The target was a PIN domain-containing protein from Thermomonosporaceae.

Target sequence: MAVCARSVSTVRGRRAARLGGVLVLDNDAINKAATDRNVAIFFAAALRKQARLITSSAVLTEILRGSDRDTKLNHVLSSTRAVVEPVTEDLARSAGKLIGDAGFDSTEVVDALVAATAHMYADRAEAAGQQPDVLILTADATHLPGLAGDRKGVRVQNVKDIPSS

Starting minibinder: MSDEDLRELDPVDRGEARHFGEPQKRVLRELRRARERGASREEIEEVKRRIRSNFEISKWLFGREIAEKVYRSAKREVEAE

This is the structural model for those sequences.
Amino acid sequence: MAVCARSVSTVRGRRAARLGGVLVLDNDAINKAATDRNVAIFFAAALRKQARLITSSAVLTEILRGSDRDTKLNHVLSSTRAVVEPVTEDLARSAGKLIGDAGFDSTEVVDALVAATAHMYADRAEAAGQQPDVLILTADATHLPGLAGDRKGVRVQNVKDIPSS
Amino acid sequence: MSDEDLRELDPVDRGEARHFGEPQKRVLRELRRARERGASREEIEEVKRRIRSNFEISKWLFGREIAEKVYRSAKREVEAE
């Protein structure tokens, strides 16, 4: 009886409803995934656990230039099936509030959009009756932690601390 | 890494738990060595931070129960050396 193969995709969505965490990527995380095997292994493990990999469209503006330099970065985005979240009015207003709450200024716009994206996914999890489990992956030790604040279920992880084997 | 703590995992999860557990053993050995040489509080706290970071990565990836098993197994193995 092949119950487990069919139950992955159809019956109550057991593996799909099992709720891999959410991984929100800034420019550092995408760059590091393109160049660091241990980060790539972490991404692969997260995908096998059905984590959703997310970035902001604003991050693409920071890292892509429309040239051959983009090749590795586009490969990371496509191979991970990362969702590129558009910057909606609601998200922009949320990001502005995070800047204000943290006491920062407009130089942190992209980081604030990344943090607001993480908050949005945590809010969605709570609205669905789930525990939020959102990880922001970045090399930024100062601004993103402050922007993310003390949001339950949102944590900032330094990409440099991903373990090497 | 003690197979006893990880035996109930399916093979893929067990392999991944071992992959993320090996760095934990290395940092636990660093902590032991730092204590043996009388390292400063600052040095010891940085090594502890790395142990905590490895645990939090495992927790996010595998859940608390598995992350705790990985940590206990790594700690037990290092202590038996």
């Amino acid at each position: 009886m092949a119950v487990c193969a069919r139950s992955v995709s159809t019956v109550r969505g057991r593996r799909a409803a099992r709720l891999g965490g959410v991984l929100v990527l800034d420019n550092d995380a995408i760059n590091k995934a393109a160049t660091d095997r241990n980060v790539a292994i972490f991404f692969a493990a997260a995908l096998r656990k059905q984590a959703r990999l997310i970035t902001s469209s604003a991050v693409l503006t920071e890292i892509l230039r429309g040239s051959d330099r983009d090749t590795k970065l586009n490969h990371v985005l496509s191979s991970t099936r990362a969702v590129v979240e558009p910057v909606t009015e609601d998200l922009a207003r949320s990001a502005g509030k995070l800047i204000g709450d943290a006491g920062f200024d407009s130089t942190e716009v992209v980081d604030a959009l990344v943090a607001a994206t993480a908050h949005m996914y945590a809010d969605r999890a709570e609205a669905a009756g789930q525990q939020p489990d959102v990880l922001i992956l970045t090399a930024d030790a100062t601004h993103l932690p402050g922007l993310a604040g003390d949001r339950k279920g949102v944590r900032v992880q330094n990409v440099k601390d991903i373990p090497s084997s | 890494m003690s197979d006893e703590d990880l035996r109930e995992l399916d093979p893929v999860d067990r392999g991944e738990a071992r992959h993320f557990g090996e760095p934990q053993k290395r940092v636990l050995r660093e902590l032991r060595r730092a204590r043996e040489r009388g390292a400063s509080r600052e040095e010891i706290e940085e090594v502890k931070r790395r142990i905590r970071s490895n645990f939090e990565i495992s927790k996010w990836l595998f859940g608390r129960e598995i992350a705790e098993k990985v940590y206990r197994s790594a700690k037990r193995e290092v202590e038996a050396e």

All structures and binding outcomes described here were predicted by computation, and none was measured.

## Variant 1: E16D and I57L

In the starting binder, E16 on helix 1 lay against target A45 and formed a salt bridge with R48, while I57 on helix 2 touched target F42, Q157, I162 and P163. With both swaps, predicted affinity decreased, and the start remained the running best. D16 kept the salt bridge but lost target A45, and L57 lost target P163. Leucine's different branching may fit less well, though neither swap was tested alone.

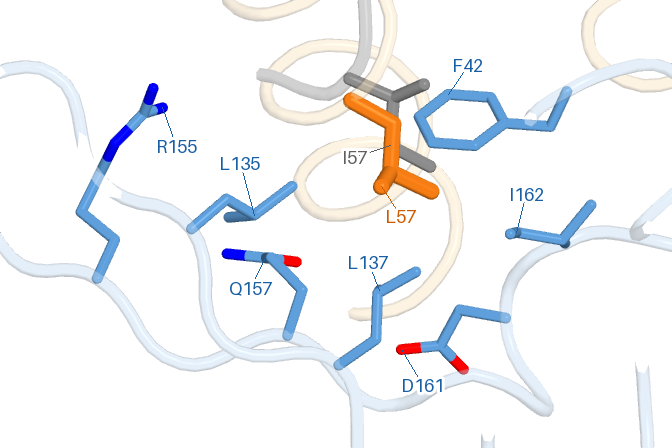
I57L near target F42, Q157 and I162, with the old side chain gray, the new one orange and target residues blue. These views use one predicted model apiece and draw its polar contacts as dashes; the discussion ignores those that don't recur across predictions.

## Variant 2: E16D and F20Y

The same shortening of E16, beside target A45 and R48, was paired with a swap at F20 on helix 1, which contacted target F42, A45 and P163. Predicted affinity increased, and both swaps were carried forward. D16 formed salt bridges with target R48 and K49, while Y20 retained only P163. The extra charge pair may have helped, but the two contributions could not be separated.

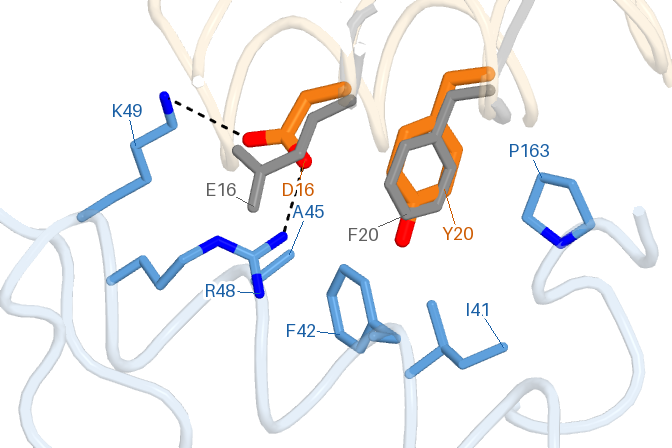
F20Y and E16D with target F42, A45, R48, K49 and P163.

## Variant 3: Y20R and W60F

Binder Y20 touched target P163. W60, on helix 2, sat in a pocket including target V22, L23, F42, A46 and L135, and hydrogen-bonded to the backbone of D133. The pair decreased predicted affinity sharply and was dropped. R20 made no lasting contact, and F60 lost target A46 and the hydrogen bond. The smaller ring, lacking tryptophan's NH, probably suited the pocket less well, although R20 may share the blame.

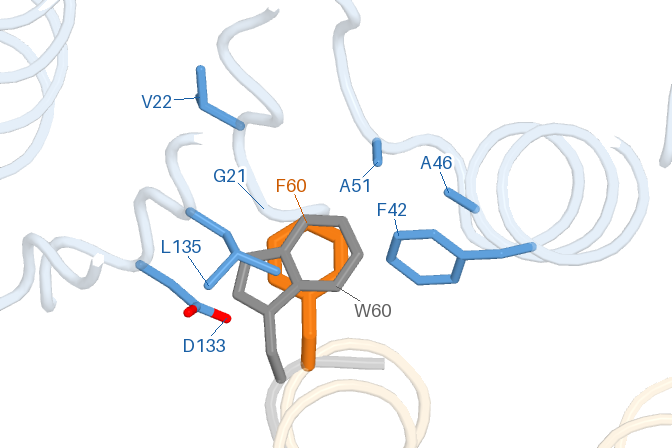
W60F among target V22, F42, A46, D133 and L135.

## Variant 4: R26S and I57H

R26 on binder helix 1 hydrogen-bonded to the backbone of target S164, and binder I57 lay against target F42, Q157, I162 and P163. A large decrease in predicted affinity followed, so neither swap was kept. The complex could not be modelled reliably. A polar ring in a largely hydrophobic site and a serine too short to reach target S164 were both plausible causes.

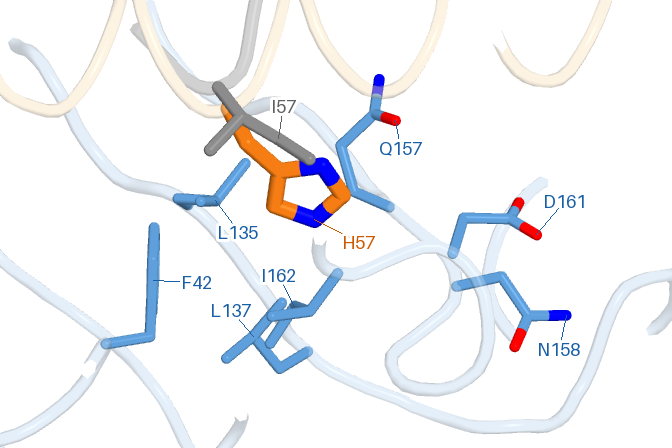
I57H with target F42, Q157 and I162.

## Variant 5: R26Q

This swap changed only R26, the binder's link to the backbone of target S164. Predicted affinity decreased, and arginine stayed. Q26 merely grazed target S164 and S165. Elsewhere, binder H19 lost target S165 and binder V12 gained target R48. The likely cost was giving up a hydrogen bond with no firm contact at that position to replace it.

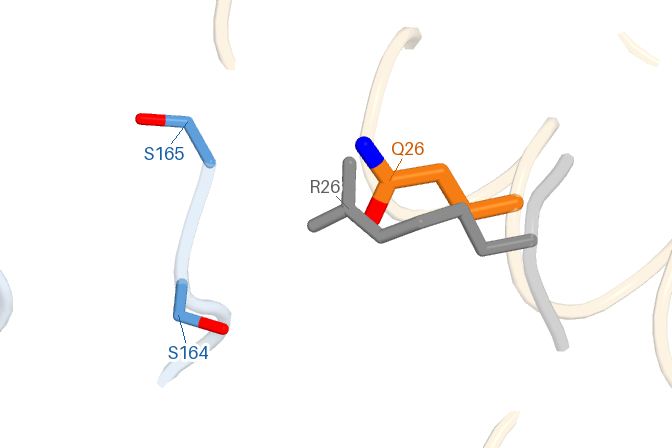
R26Q beside target S164 and S165.

## Variant 6: P23L

P23, within binder helix 1, rested on target P163. Leucine increased predicted affinity and entered the running best. Binder L23 reached target N38 as well as P163, and binder V12, D16 and V27 gained packing against target R48, A45 and P163, respectively. Some contacts disappeared, including the salt bridge from D16 to target K49. Leucine probably helped by covering more surface, and perhaps by suiting a helix better than proline.

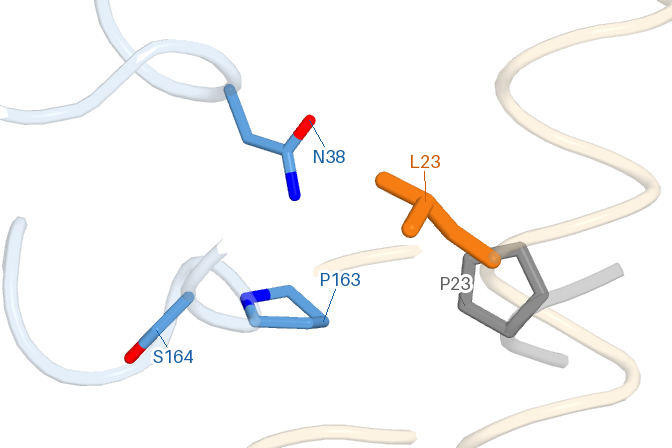
P23L with target N38, P163 and S164.

## Variant 7: Y20F

In the new running best, Y20 only brushed target I41, F42 and A45. Removing its hydroxyl left predicted affinity about the same, and the swap was not adopted. F20 settled against target F42, while binder S53 lost a hydrogen bond to the backbone of target D161. The hydroxyl appeared to matter little in this setting.

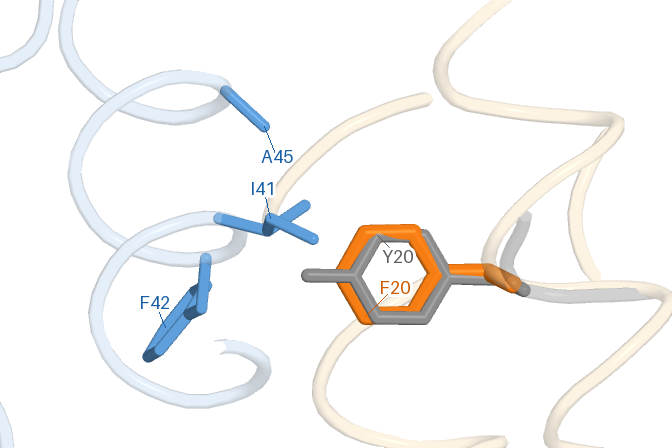
Y20F facing target I41, F42 and A45.

## Variant 8: D13N and S53Y

D13 on binder helix 1 formed a salt bridge with target K49, and S53 on helix 2 hydrogen-bonded to target Q157 and the backbone of D161. Predicted affinity decreased steeply, and the variant was set aside. N13 scarcely reached K49. Y53 traded the hydrogen bonds for packing against target L137, Q157, N158, D161 and I162, while binder I57 lost Q157 and I162. The bulky ring may have crowded out I57, and the missing charge pair may have added to the cost.

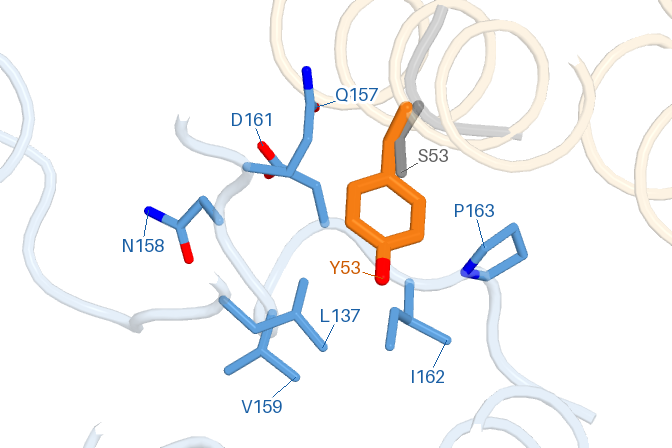
S53Y among target L137, Q157, N158, D161 and I162.

## Variant 9: V27A and R49K

V27 on binder helix 1 contacted target P163, whereas R49 on helix 2 only skimmed target D161. Together the swaps produced a large decrease in predicted affinity and were discarded. A27 lost its contact, and the new lysine remained marginal. Binder R26 and W60 lost hydrogen bonds to target S164 and D133, and binder E46 came close to the like-charged target D161. These scattered changes suggested a shifted interface that could not be traced to one swap.

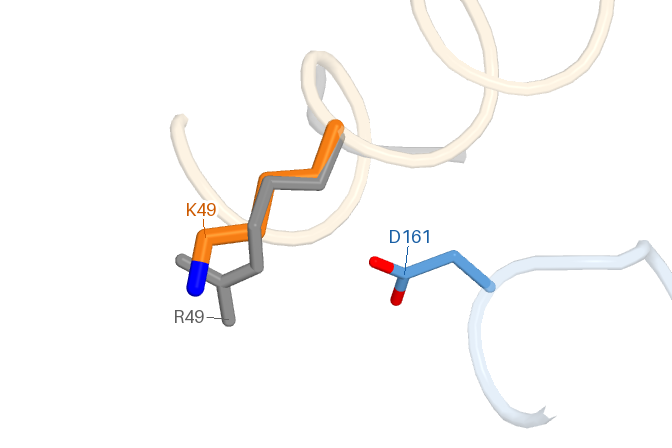
R49K beside target D161.

## Variant 10: D16M and W60Q

Binder D16 touched target A45 and paired with R48, while binder W60 filled its pocket and hydrogen-bonded to target D133 and R18. Predicted affinity decreased greatly, leaving the running best in place. No dependable binding arrangement emerged. Glutamine probably could not replace a large aromatic ring in that pocket, though methionine also removed a charge.

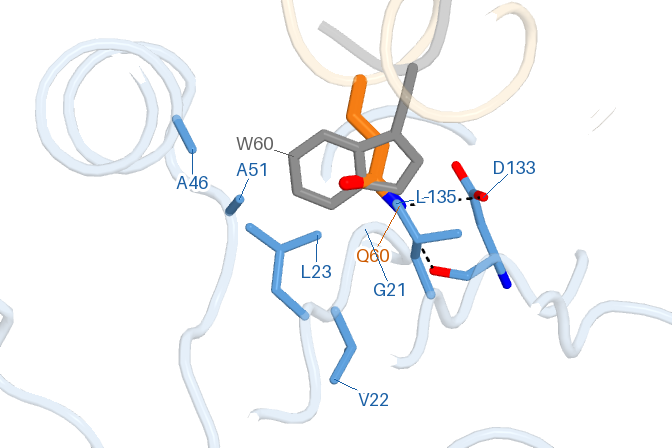
W60Q with target V22, L23, A46, D133 and L135.

## Variant 11: D16A and I57A

Alanine replaced both binder D16, which met target A45 and R48, and binder I57, which met target F42, Q157 and I162. The result was a sharp decrease in predicted affinity, and neither swap survived. The binder's placement was too uncertain to read contacts from. Trimming both side chains presumably removed a salt bridge and left a hydrophobic gap.

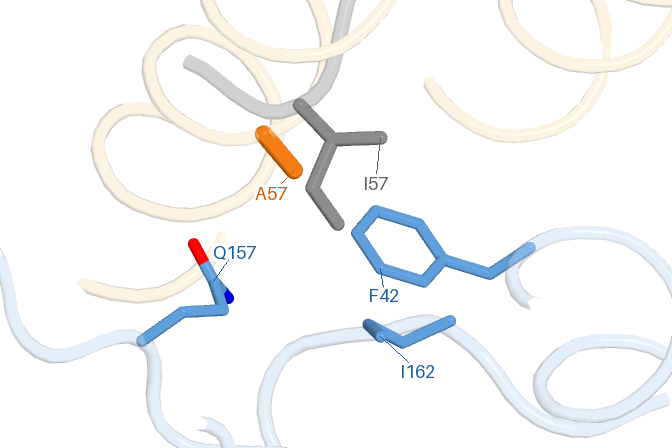
I57A facing target F42, Q157 and I162.

## Variant 12: D16Y and Y20F

Binder D16 still engaged target A45 and R48, and binder Y20 lightly touched target I41, F42 and A45. Predicted affinity increased, making this the running best. Y16 lay along the target helix over I41, A44, A45 and R48, and F20 contacted target I41 and F42. Binder D10 and D13 took over the pairing with target R48, with D13 leaving target K49, and binder H19 hydrogen-bonded to target N38. Since Y20F alone had been neutral, the gain probably came from tyrosine's broader packing, possibly aided by F20.

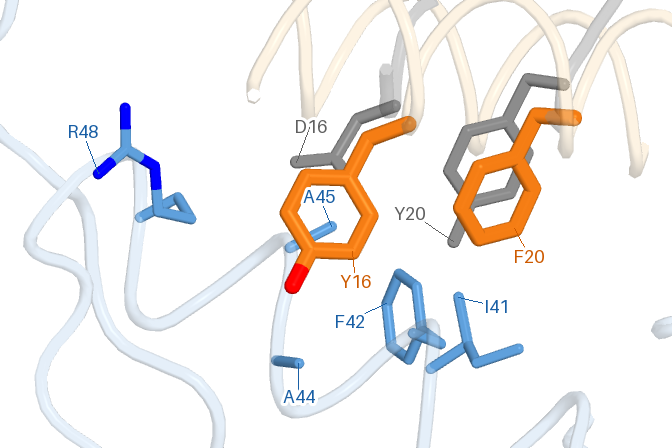
D16Y and Y20F with target I41, F42, A44, A45 and R48.

## Variant 13: S53E

Binder S53 hydrogen-bonded to target Q157 and D161. With glutamate there, predicted affinity was essentially unchanged, so serine was retained. E53 lost those bonds and formed a salt bridge with target R155, but also sat near the negative charge of D161. The gain and the costs may have cancelled.

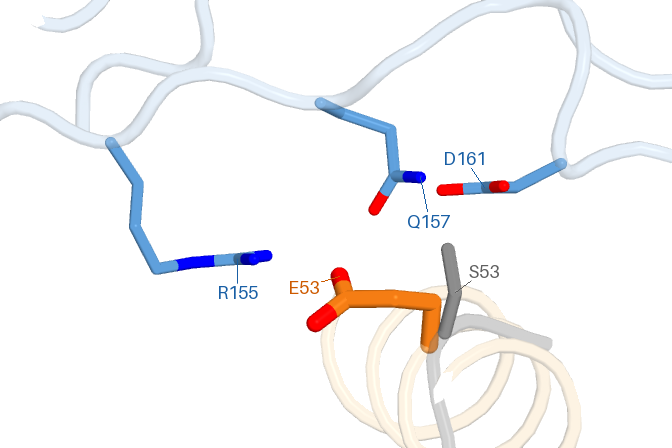
S53E near target R155, Q157 and D161.

## Variant 14: L23Q and I57K

Binder L23 covered target N38 and P163, and binder I57 sat against target F42, Q157 and I162. These swaps decreased predicted affinity by a wide margin and were not kept. Modelling gave no trustworthy complex. Both made hydrophobic positions polar, and burying a lysine beside target F42 and I162 could have been costly.

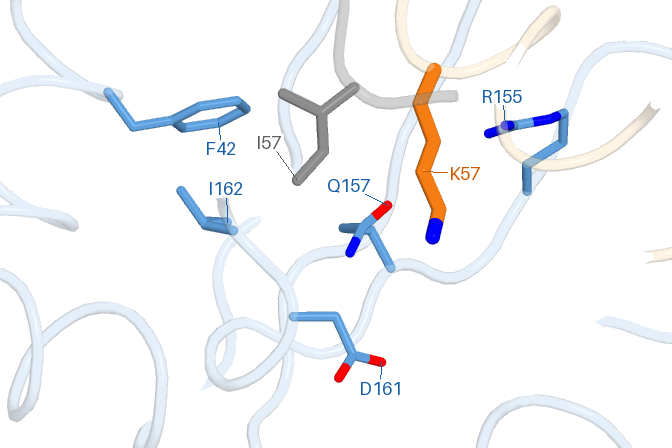
I57K with target F42, Q157, D161 and I162.

## Variant 15: V12L and N54T

V12 on binder helix 1 leaned on target R48, and N54 on helix 2 hydrogen-bonded to the backbone of target D161. Predicted affinity decreased, and the running best stood. L12 kept its contact, but T54 hardly reached the target. Binder R49 lost a salt bridge to target D161 as the contacts there rearranged, and binder F20 lost target I41. A disturbed polar network was one plausible cause, although neither swap was isolated.

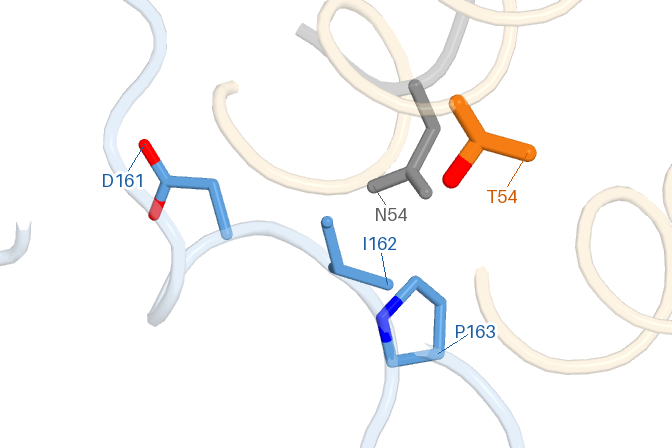
N54T beside target D161, I162 and P163.

## Variant 16: R26L

Binder R26 still held the backbone of target S164 through a hydrogen bond. Leucine made no appreciable difference to predicted affinity, and arginine remained. L26 rested against target P163 instead. That packing may have made up for the lost bond, as glutamine had not.

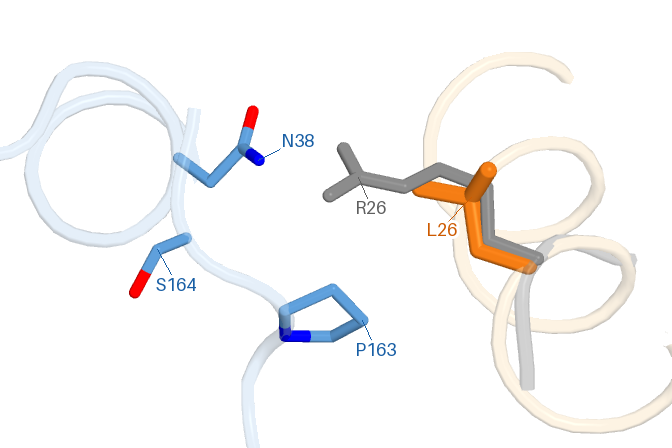
R26L with target N38, P163 and S164.

## Variant 17: D13E and L61Y

Binder D13 paired with target R48, and L61 on binder helix 2 nestled against target F42, A45 and A46. Predicted affinity decreased heavily, and both swaps were rejected. With no reliable model of the complex, contacts could not explain the result. Tyrosine may have been too large for the space, but an effect of the longer acid could not be excluded.

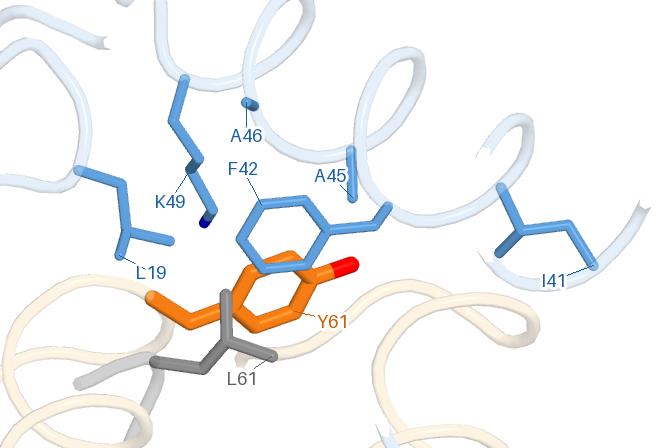
L61Y among target F42, A45, A46 and K49.

## The overall best and what the predictions favored

Variant 12 was the overall best. It differed from the start by E16Y and P23L, position 20 having returned to phenylalanine, and its predicted affinity was far higher, with a confidently modelled interface.

Final sequence: MSDEDLRELDPVDRGYARHFGELQKRVLRELRRARERGASREEIEEVKRRIRSNFEISKWLFGREIAEKVYRSAKREVEAE

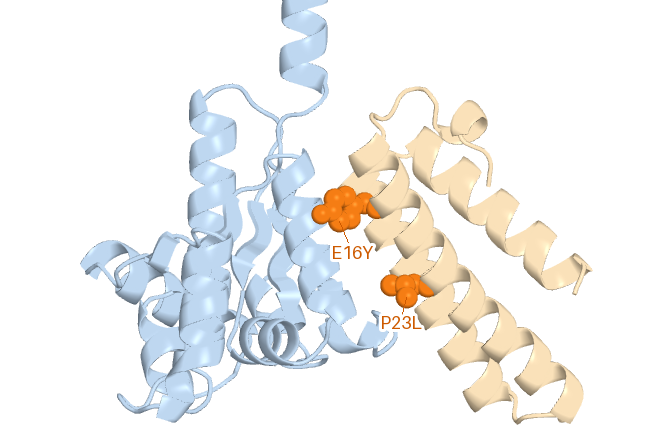
The whole final complex, with the target pale blue, the binder pale orange and side chains that differ from the start as orange spheres.

On binder helix 2, the predictions favored a hydrophobic core around target F42: tryptophan at 60 to fill the pocket and bond to target D133, isoleucine at 57 and leucine at 61. Every variant altering these decreased predicted affinity, though each carried a second swap. Beside them, binder R49, S53 and N54 supplied polar contacts to target D161.

On binder helix 1, they favored aromatic rings at 16 and 20 against the target helix spanning I41 to A45, leucine at 23 against target N38 and P163, and acids at 10 and 13 near target R48. Position 26 accepted arginine for hydrogen bonding or leucine for packing. The choices to avoid were glutamine at 26 and, on the weaker evidence of paired swaps, small or polar residues at 57, smaller ones at 60, and tyrosine at 53 or 61.